A binder at this site must cover aromatic and aliphatic side chains on helices and strands while accommodating the acidic residues beside them, whose charges are costly to bury without a partner. The target is an MmeI-like N-terminal domain-containing protein from Pseudomonadota, and the binder is a nanobody.

Target sequence: MNISQVEEKIKALGDTIDKVEFIFSLLECYGKPKASITRLKMVGRGSYNLAKKEGEVLWKKQVYYKSTVSDKLLSTIDEMKHSESAKKHQPRFIIAVNDTQLVAIDTLNS

Starting nanobody: QVQLVESGGGLVQAGGSLRLSCAASGSFSGAINVGWYRQAPGKQRELVAVIFGTGYTKYADSVEGRSTISSDNAKNTVYLQLSSLKPEDTAVYYCNAVYAILRRLFSVDPYWGQGTQVTVSS

The predicted pose of the binder on its target:
């Protein structure tokens, strides 16, 4: 059971293009180093972001993040939890957002 | 608990300028993003501009080139400067801020102001 799962309402994420900047800003709020976030934003050699699709973030041992556009929030986070990417890179937190909501799983407490 | 108060709206002639202000009762510290939205009668609310805690800014295509969002952290205020105003810019403008909840990881708390009316006459 997902006792660490958190669902919060985010009324203002109507513009899907900037949802990637949302996760970077959120990570800074939780004290992640700006240098690490800069490396997450890099493309190519030296990037910390292992995600293969634009707009997604996969940071080894730390976070796996996607945005979605509709009522697919719970199915998206469930798919991420069971993905090969999550198995291989072992993110501590798995996070999905849509235009109004955020859901997060702490994988060490599941 | 954060309260957001917008000011600076009013009646202005086309081609004119306005600066909207959004003051937070506490602080914008811990805000993931602060944005300006607008809603004209009979239309859906739309993004105008957003500034993230990282410093990144984004503008809607309809106002790009004639709007600027900025912050003054010492005054706990975010500004939207609008220039070359058009009758189509007539709307209620709302401030929105999304805060991280530091006590509970990956939890957020969104706030909305009451809105300020901008009316652009031709």
């Amino acid at each position: 059971m997902n006792i660490s799962q958190v669902e919060e309402k985010i009324k203002a994420l109507g513009d899907t293009i900037d949802k990637v900047e949302f996760i970077f800003s959120l990570l800074e709020c939780y004290g992640k180093p700006k240098a690490s976030i800069t490396r997450l934003k890099m493309v190519g050699r030296g990037s910390y972001n292992l995600a293969k699709k634009e707009g997604e973030v996969l940071w080894k041992k730390q976070v796996y993040y996607k945005s979605t556009v509709s009522d697919k929030l719970l199915s998206t986070i469930d798919e991420m939890k069971h993905s090969e990417s999550a198995k291989k890179h072992q993110p501590r937190f798995i996070i999905a957002v849509n235009d109004t909501q955020l859901v997060a799983i702490d994988t060490l407490n599941s | 608990q954060v309260q957001l108060v917008e000011s600076g709206g009013g009646l202005v002639q086309a081609g004119g300028s306005l600066r909207l202000s959004c003051a937070a009762s506490g602080s914008f510290s811990g805000a993931i993003n602060v944005g300006w939205y607008r809603q004209a009668p009979g239309k859906q609310r739309e993004l105008v501009a957003v500034i993230f805690g990282t410093g990144y800014t984004k503008y809607a295509d309809s106002v790009e080139g004639r709007s600027t969002i900025s912050s003054d952290n010492a005054k706990n205020t975010v500004y939207l400067q609008l220039s070359s105003l058009k009758p189509e810019d007539t709307a209620v403008y709302y401030c929105n801020a999304v805060y991280a909840i530091l006590r509970r990881l990956f939890s957020v708390d969104p706030y909305w102001g009451q809105g300020t009316q901008v009316t652009v006459s031709s």

All structures and binding changes described here are computational predictions, not experimental observations. Numbering runs sequentially along each chain and follows no antibody scheme. Mutations are always in the nanobody, and each variant is compared with the template, the best design up to that point.

## Variant 1

G53A/Y56V, in CDR2, ranks higher than the starting nanobody and becomes the template. Ala53 keeps the backbone hydrogen bond to target Ser25. Val56 still rests against target Glu21 but gives up the tyrosine's hydrogen bond to Asp18. New packing elsewhere, including binder Leu47 against target Thr16, may compensate, although neither mutation can be credited alone.

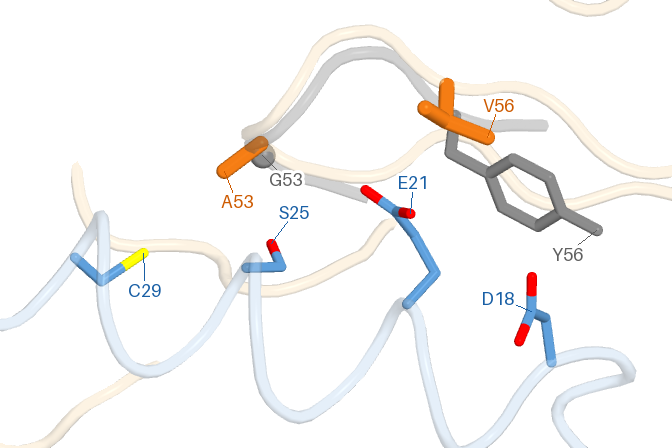
G53A and Y56V near target Asp18, Glu21 and Ser25, with old side chains gray, new ones orange and target residues blue. These views use one predicted model apiece and draw its polar contacts as dashes; some don't hold up in repeat predictions, and the text doesn't count them.

## Variant 2

I32N/P110D is a far poorer predicted binder. In the template, Ile32 of CDR1 lies against target Phe22, Ser25 and Leu26, and Pro110 meets target Lys11. The variant cannot be placed reliably, perhaps because a polar amide suits that largely nonpolar helical patch badly.

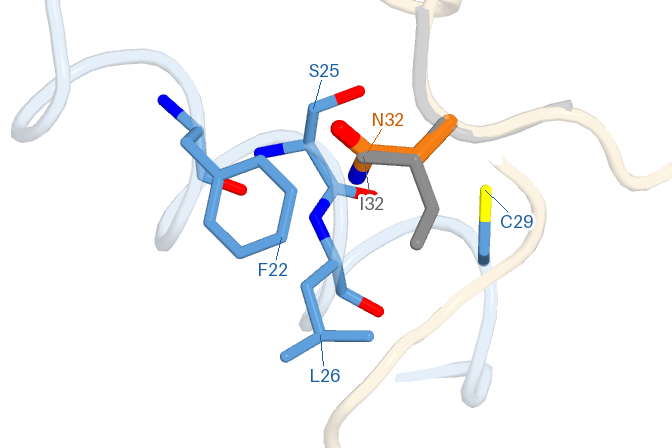
I32N overlaid on the template pose, beside target Phe22, Ser25 and Leu26.

## Variant 3

The predicted effect of I32A/T54V is strongly negative, and no dependable pose emerges. Alanine removes most of the side chain that covers target Phe22 and Leu26. Valine resembles Thr54 in shape but lacks the hydroxyl that bonds to target Glu21. Either loss could be responsible.

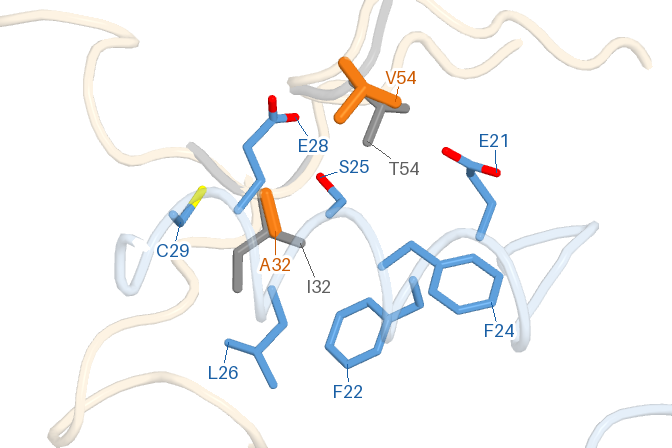
I32A and T54V on the template pose, with target Glu21, Phe22, Ser25 and Leu26.

## Variant 4

V56K/S107R ranks lower. Lys56 adds a salt bridge to target Asp18, and Arg107 replaces serine's hydrogen bond to target Glu8 with another salt bridge. However, binder Arg104 loses its own pairing with Glu8, and Pro110 leaves target Lys11. The two arginines may simply compete for one carboxylate.

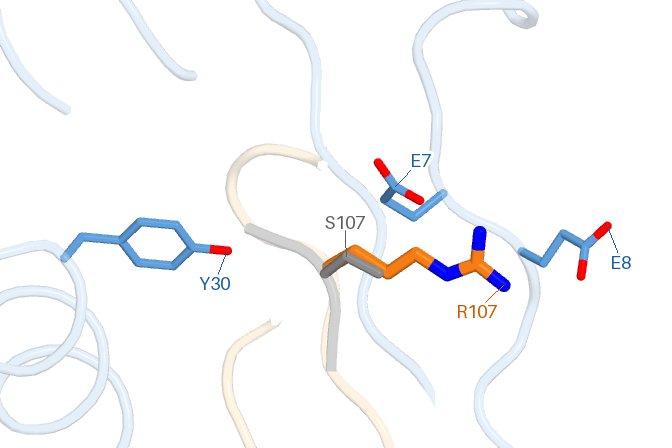
S107R with target Glu7, Glu8 and Tyr30.

## Variant 5

By the model, T54N/F106W is much less likely to bind, and its placement is uncertain. Phe106 of CDR3 sits among target Leu26, Leu27, Tyr30, Phe93 and Ile95, where tryptophan may be too bulky. Asparagine may also fail to reproduce Thr54's hydrogen bond to target Glu21.

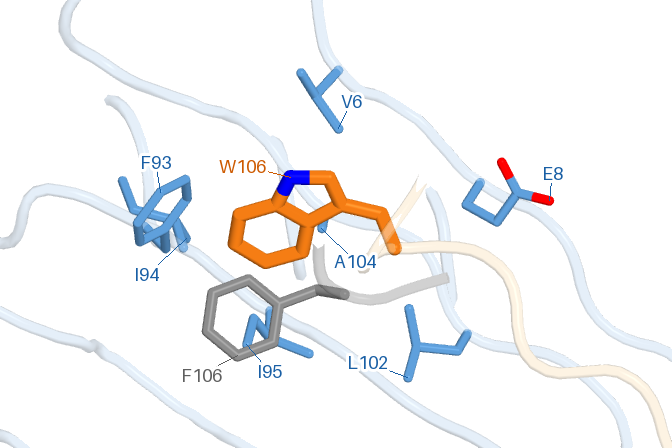
F106W superimposed on the template pose, near target Phe93, Ile95 and Ala104.

## Variant 6

G30R/I32T is far inferior by the score and yields no trustworthy complex. Gly30 only grazes target Cys29, but arginine there adds bulk and restricts the backbone. Threonine keeps the branching of Ile32 while bringing a hydroxyl toward target Phe22 and Leu26, a plausible mismatch.

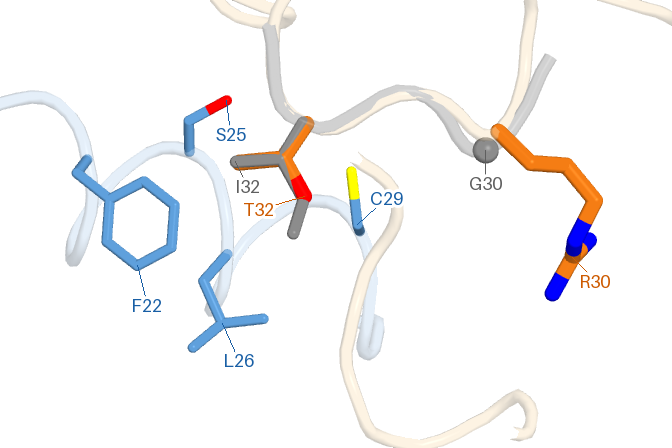
G30R and I32T on the template pose, facing target Phe22, Leu26 and Cys29.

## Variant 7

V56Y/V108E ranks much lower, with no reliable pose. Position 56, beside target Glu21, regains a tyrosine that the starting nanobody accommodates. Suspicion therefore falls on Glu108, which puts a charge where valine touches the nonpolar Ile10 of the target.

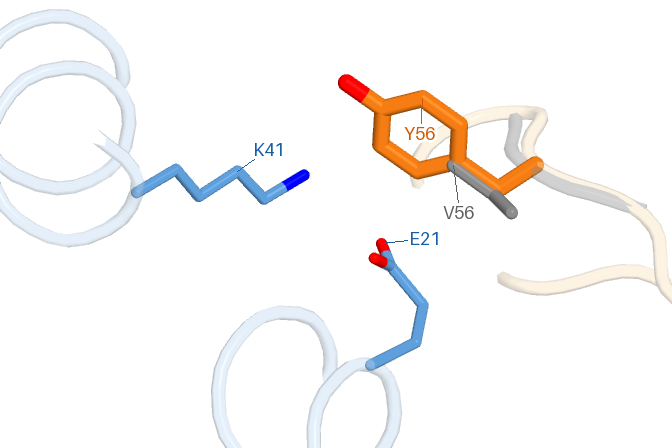
V56Y overlaid on the template pose, with target Glu21 and Lys41.

## Variant 8

V98I/F106V is a better predicted binder, and both CDR3 mutations are carried forward. Where Val98 touches only target Leu13, isoleucine also reaches Ile10 and Phe22. Val106 retains target Leu26, Phe93 and Ile95 and gains Ala104, but loses Leu27 and Tyr30. Binder Arg104 and Leu105 also shed contacts. A better distribution of nonpolar bulk may outweigh these losses, though the two contributions cannot be separated.

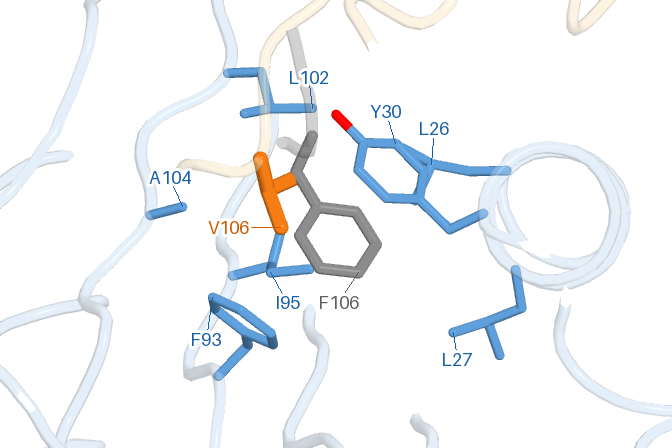
F106V among target Leu26, Tyr30, Phe93, Ile95 and Ala104.

## Variant 9

I32S/I101Y has a large negative predicted effect. Ser32 keeps the backbone hydrogen bond to target Ser25 but loses isoleucine's packing against Phe22, Ser25, Leu26 and Cys29. Tyr101 makes no lasting contact, whereas the Ile101 backbone bonds to target Tyr30. Binder Ala100 and Ser107 also release Tyr30, and new packing by binder Leu102 apparently does not compensate.

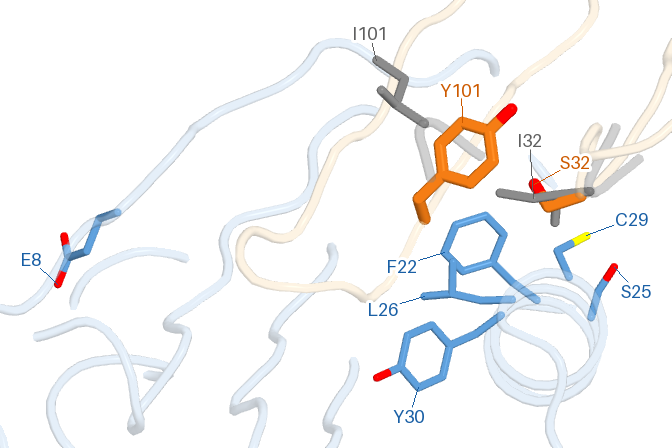
I32S and I101Y with target Phe22, Ser25, Leu26 and Tyr30.

## Variant 10

I32L/N96P is a much poorer predicted binder whose position remains unresolved. Leucine is nonpolar like isoleucine but branches farther from the backbone, so it may fit target Phe22 and Leu26 less well. Asn96 has no persistent target contact, yet proline could disturb the strand leading into the CDR3 loop.

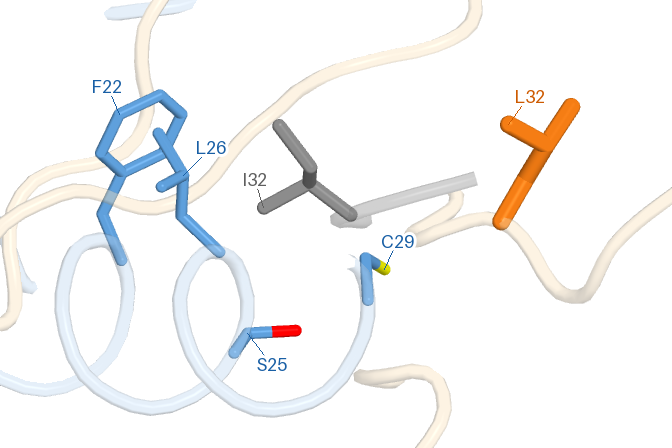
I32L on the template pose, beside target Phe22, Leu26 and Cys29.

## Variant 11

K58R/L105V ranks far lower, and the pose shifts. In the template, Lys58 forms a salt bridge with target Asp18, while Leu105 touches target Asp106 and bonds through its backbone to Tyr30. Their replacements merely brush target Lys32 and Val103, respectively. Conserving charge and hydrophobicity seems insufficient when shape changes.

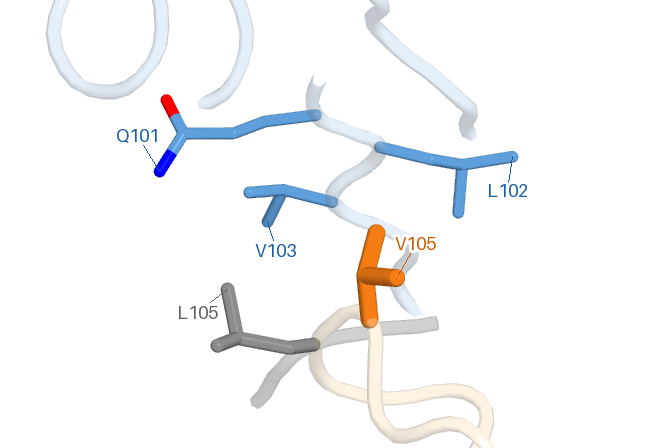
L105V near target Gln101, Leu102 and Val103, with the template laid onto the new pose.

## Variant 12

By the score, N96T/R104N is greatly inferior. Neither asparagine nor threonine at position 96 holds a target contact, and Asn104 loses only arginine's glancing approach to target Phe93. These contacts do not explain so large a drop.

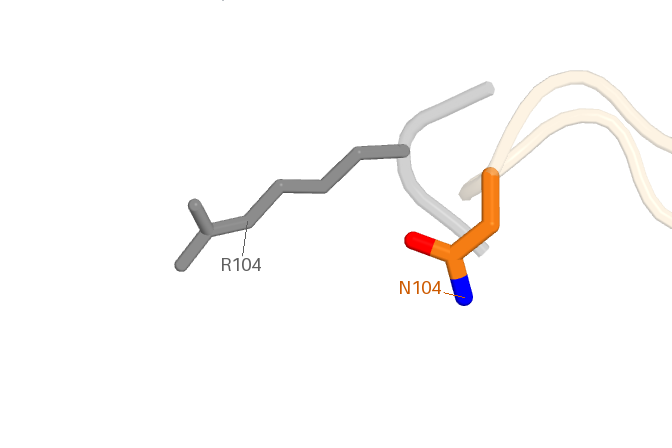
R104N with the template laid onto the new pose and no target residue near enough to draw.

## Variant 13

I32M/S107M is far less likely to bind, by the model, and docks differently. Met32 abandons isoleucine's patch on the target helix. Position 107 trades its backbone hydrogen bond to target Tyr30 for backbone pairing with target Leu102 and Ala104. This strand contact appears to be a poor substitute for the original arrangement.

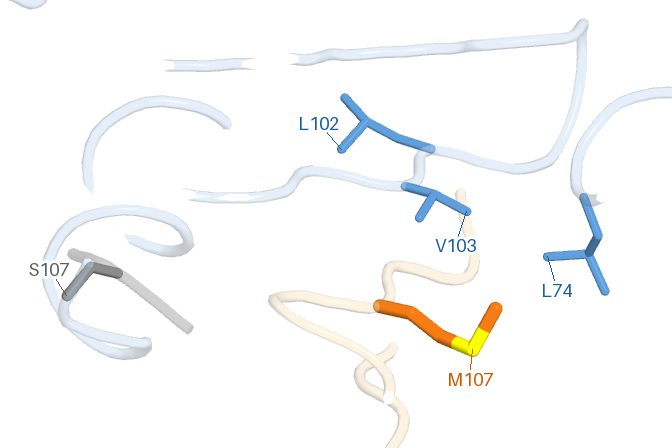
S107M near target Leu74, Leu102 and Val103, with the template overlaid on the new pose.

## Variant 14

For G30L/A31P the predicted effect is sharply negative, and no convincing complex forms. Both original residues only skim target Cys29, so lost contacts explain little. Removing a flexible glycine and adding a rigid proline may distort CDR1 next to Ile32.

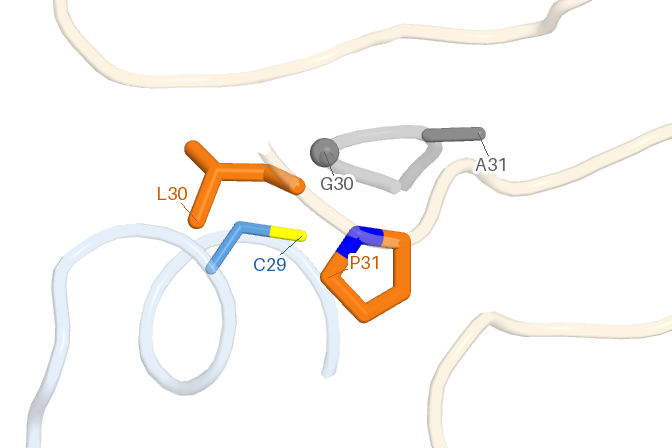
G30L and A31P on the template pose, next to target Cys29.

## Variant 15

T54I/L105F ranks far below the template and has no well-defined pose. Isoleucine cannot supply Thr54's hydrogen bond to target Glu21, consistent with the earlier valine and asparagine variants if that hydroxyl matters. Phenylalanine could also crowd the site where Leu105 meets target Asp106.

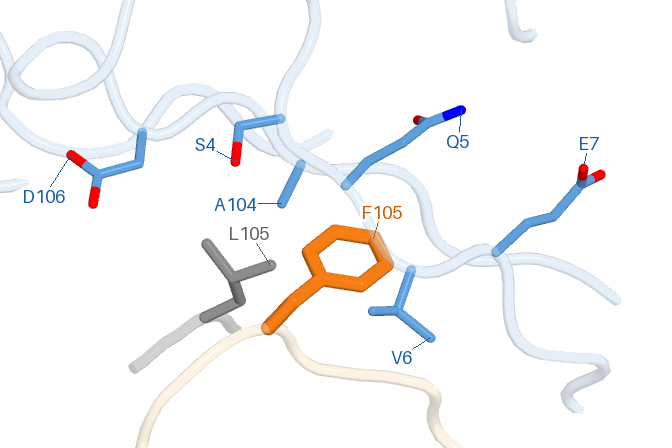
L105F superimposed on the template pose, near target Val6, Ala104 and Asp106.

## Variant 16

I32V/S107G is superior by the score and becomes the template. Val32 preserves the packing against target Phe22, Ser25, Leu26 and Cys29 and the backbone bond to Ser25. Unlike the other replacements tried here, valine is both nonpolar and branched at the beta carbon, which may be why it is tolerated. Gly107 keeps serine's backbone bond to target Tyr30. These unchanged contacts do not reveal the source of the gain.

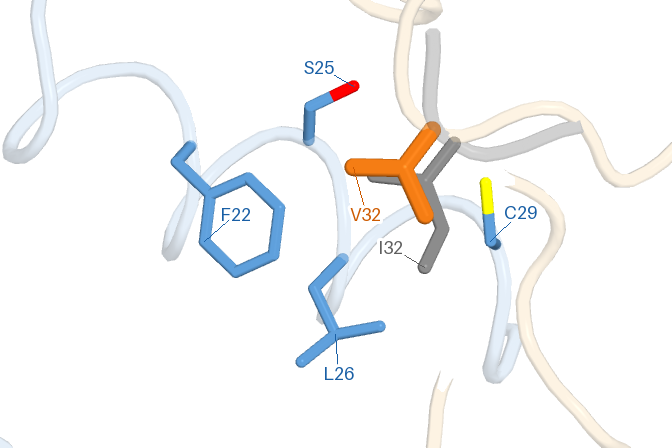
I32V against target Phe22, Ser25, Leu26 and Cys29.

## Variant 17

K58I/V106M is a far poorer predicted binder, with no secure placement. Isoleucine removes the charge that pairs Lys58 with target Asp18. The long, flexible methionine may also fit less well than valine among target Tyr30, Phe93, Ile95 and Ala104.

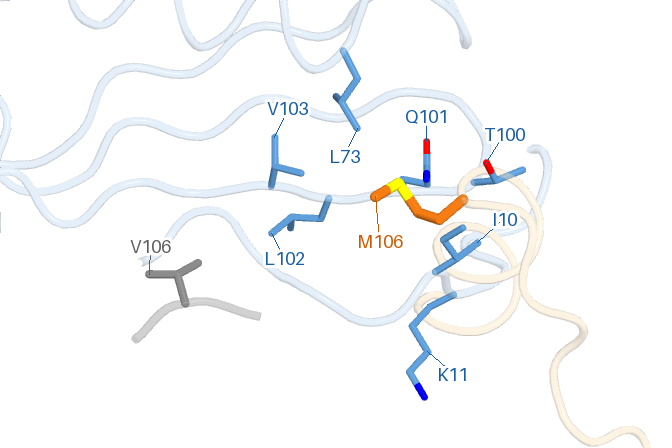
V106M on the template pose, with target Ile10, Lys11, Leu102 and Val103.

## Variant 18

The model finds L105F/G107Y much less likely to bind and settles on no pose. Leu105 lies against target Phe93, and the Gly107 backbone bonds to target Tyr30. Two added rings could overcrowd this stretch of CDR3, although neither is tested alone.

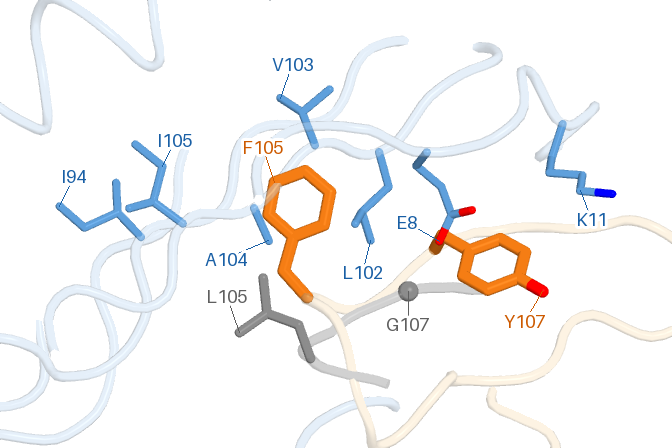
L105F and G107Y overlaid on the template pose, near target Glu8, Lys11 and Val103.

## Variant 19

A31Y/F52N ranks much lower and cannot be docked with confidence. Phe52 spans target Asp18, Glu21, Phe22 and Ser25, a surface that the small, polar asparagine is unlikely to cover. Tyrosine also adds bulk where Ala31 scarcely reaches target Cys29.

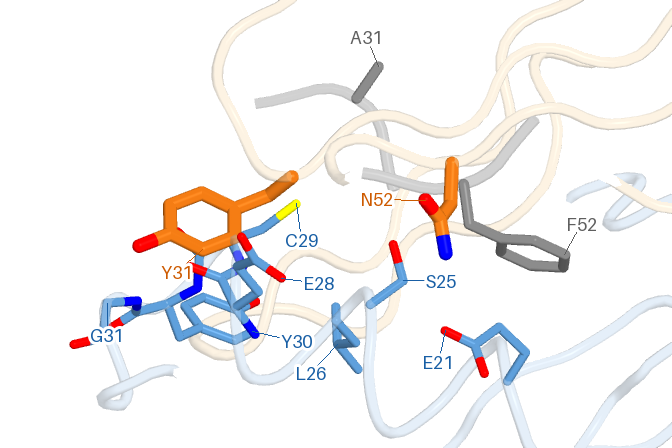
A31Y and F52N on the template pose, beside target Glu21, Ser25 and Cys29.

## What the predictions favor

The best design is variant 16, which carries I32V/G53A/Y56V/V98I/F106V/S107G. It ranks far higher than the starting nanobody, and its interface is predicted with confidence.

Final nanobody: QVQLVESGGGLVQAGGSLRLSCAASGSFSGAVNVGWYRQAPGKQRELVAVIFATGVTKYADSVEGRSTISSDNAKNTVYLQLSSLKPEDTAVYYCNAIYAILRRLVGVDPYWGQGTQVTVSS

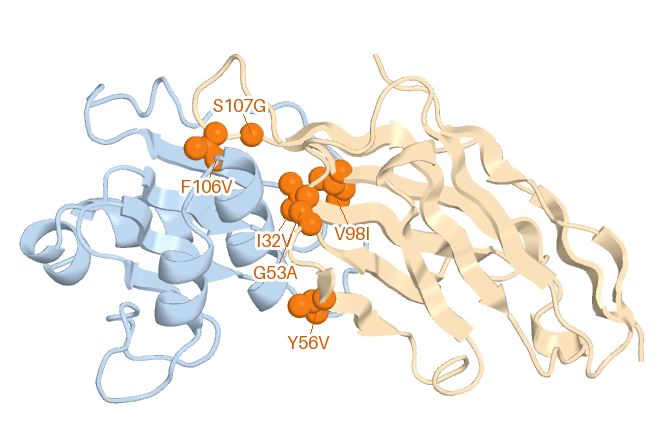
The whole final complex, with the target pale blue, the nanobody pale orange and side chains that differ from the start as orange spheres.

Because the mutations come in pairs, preferences at single positions are inferences. Against the target helix bearing Phe22 and Leu26, the predictions favor a nonpolar, beta-branched residue at binder position 32 and a broad aromatic ring at 52. Along the acidic edge, they favor a hydroxyl at binder position 54 for target Glu21 and a lysine at 58 for target Asp18, with compact Ala53 and Val56 nearby.

In CDR3, the favored arrangement sets Ile98 against target Leu13, Leu105 against target Phe93, and Val106 among target Tyr30, Phe93, Ile95 and Ala104. The backbones of binder Ile101 and Gly107 bond to target Tyr30. Binder Arg104 pairs with target Glu7 and Glu8, and binder Asp109 with target Lys11.

The predictions argue against polar residues at binder positions 32, 52 and 108, larger rings at 105 to 107, proline at 31 or 96, and added charges that compete with an existing salt bridge.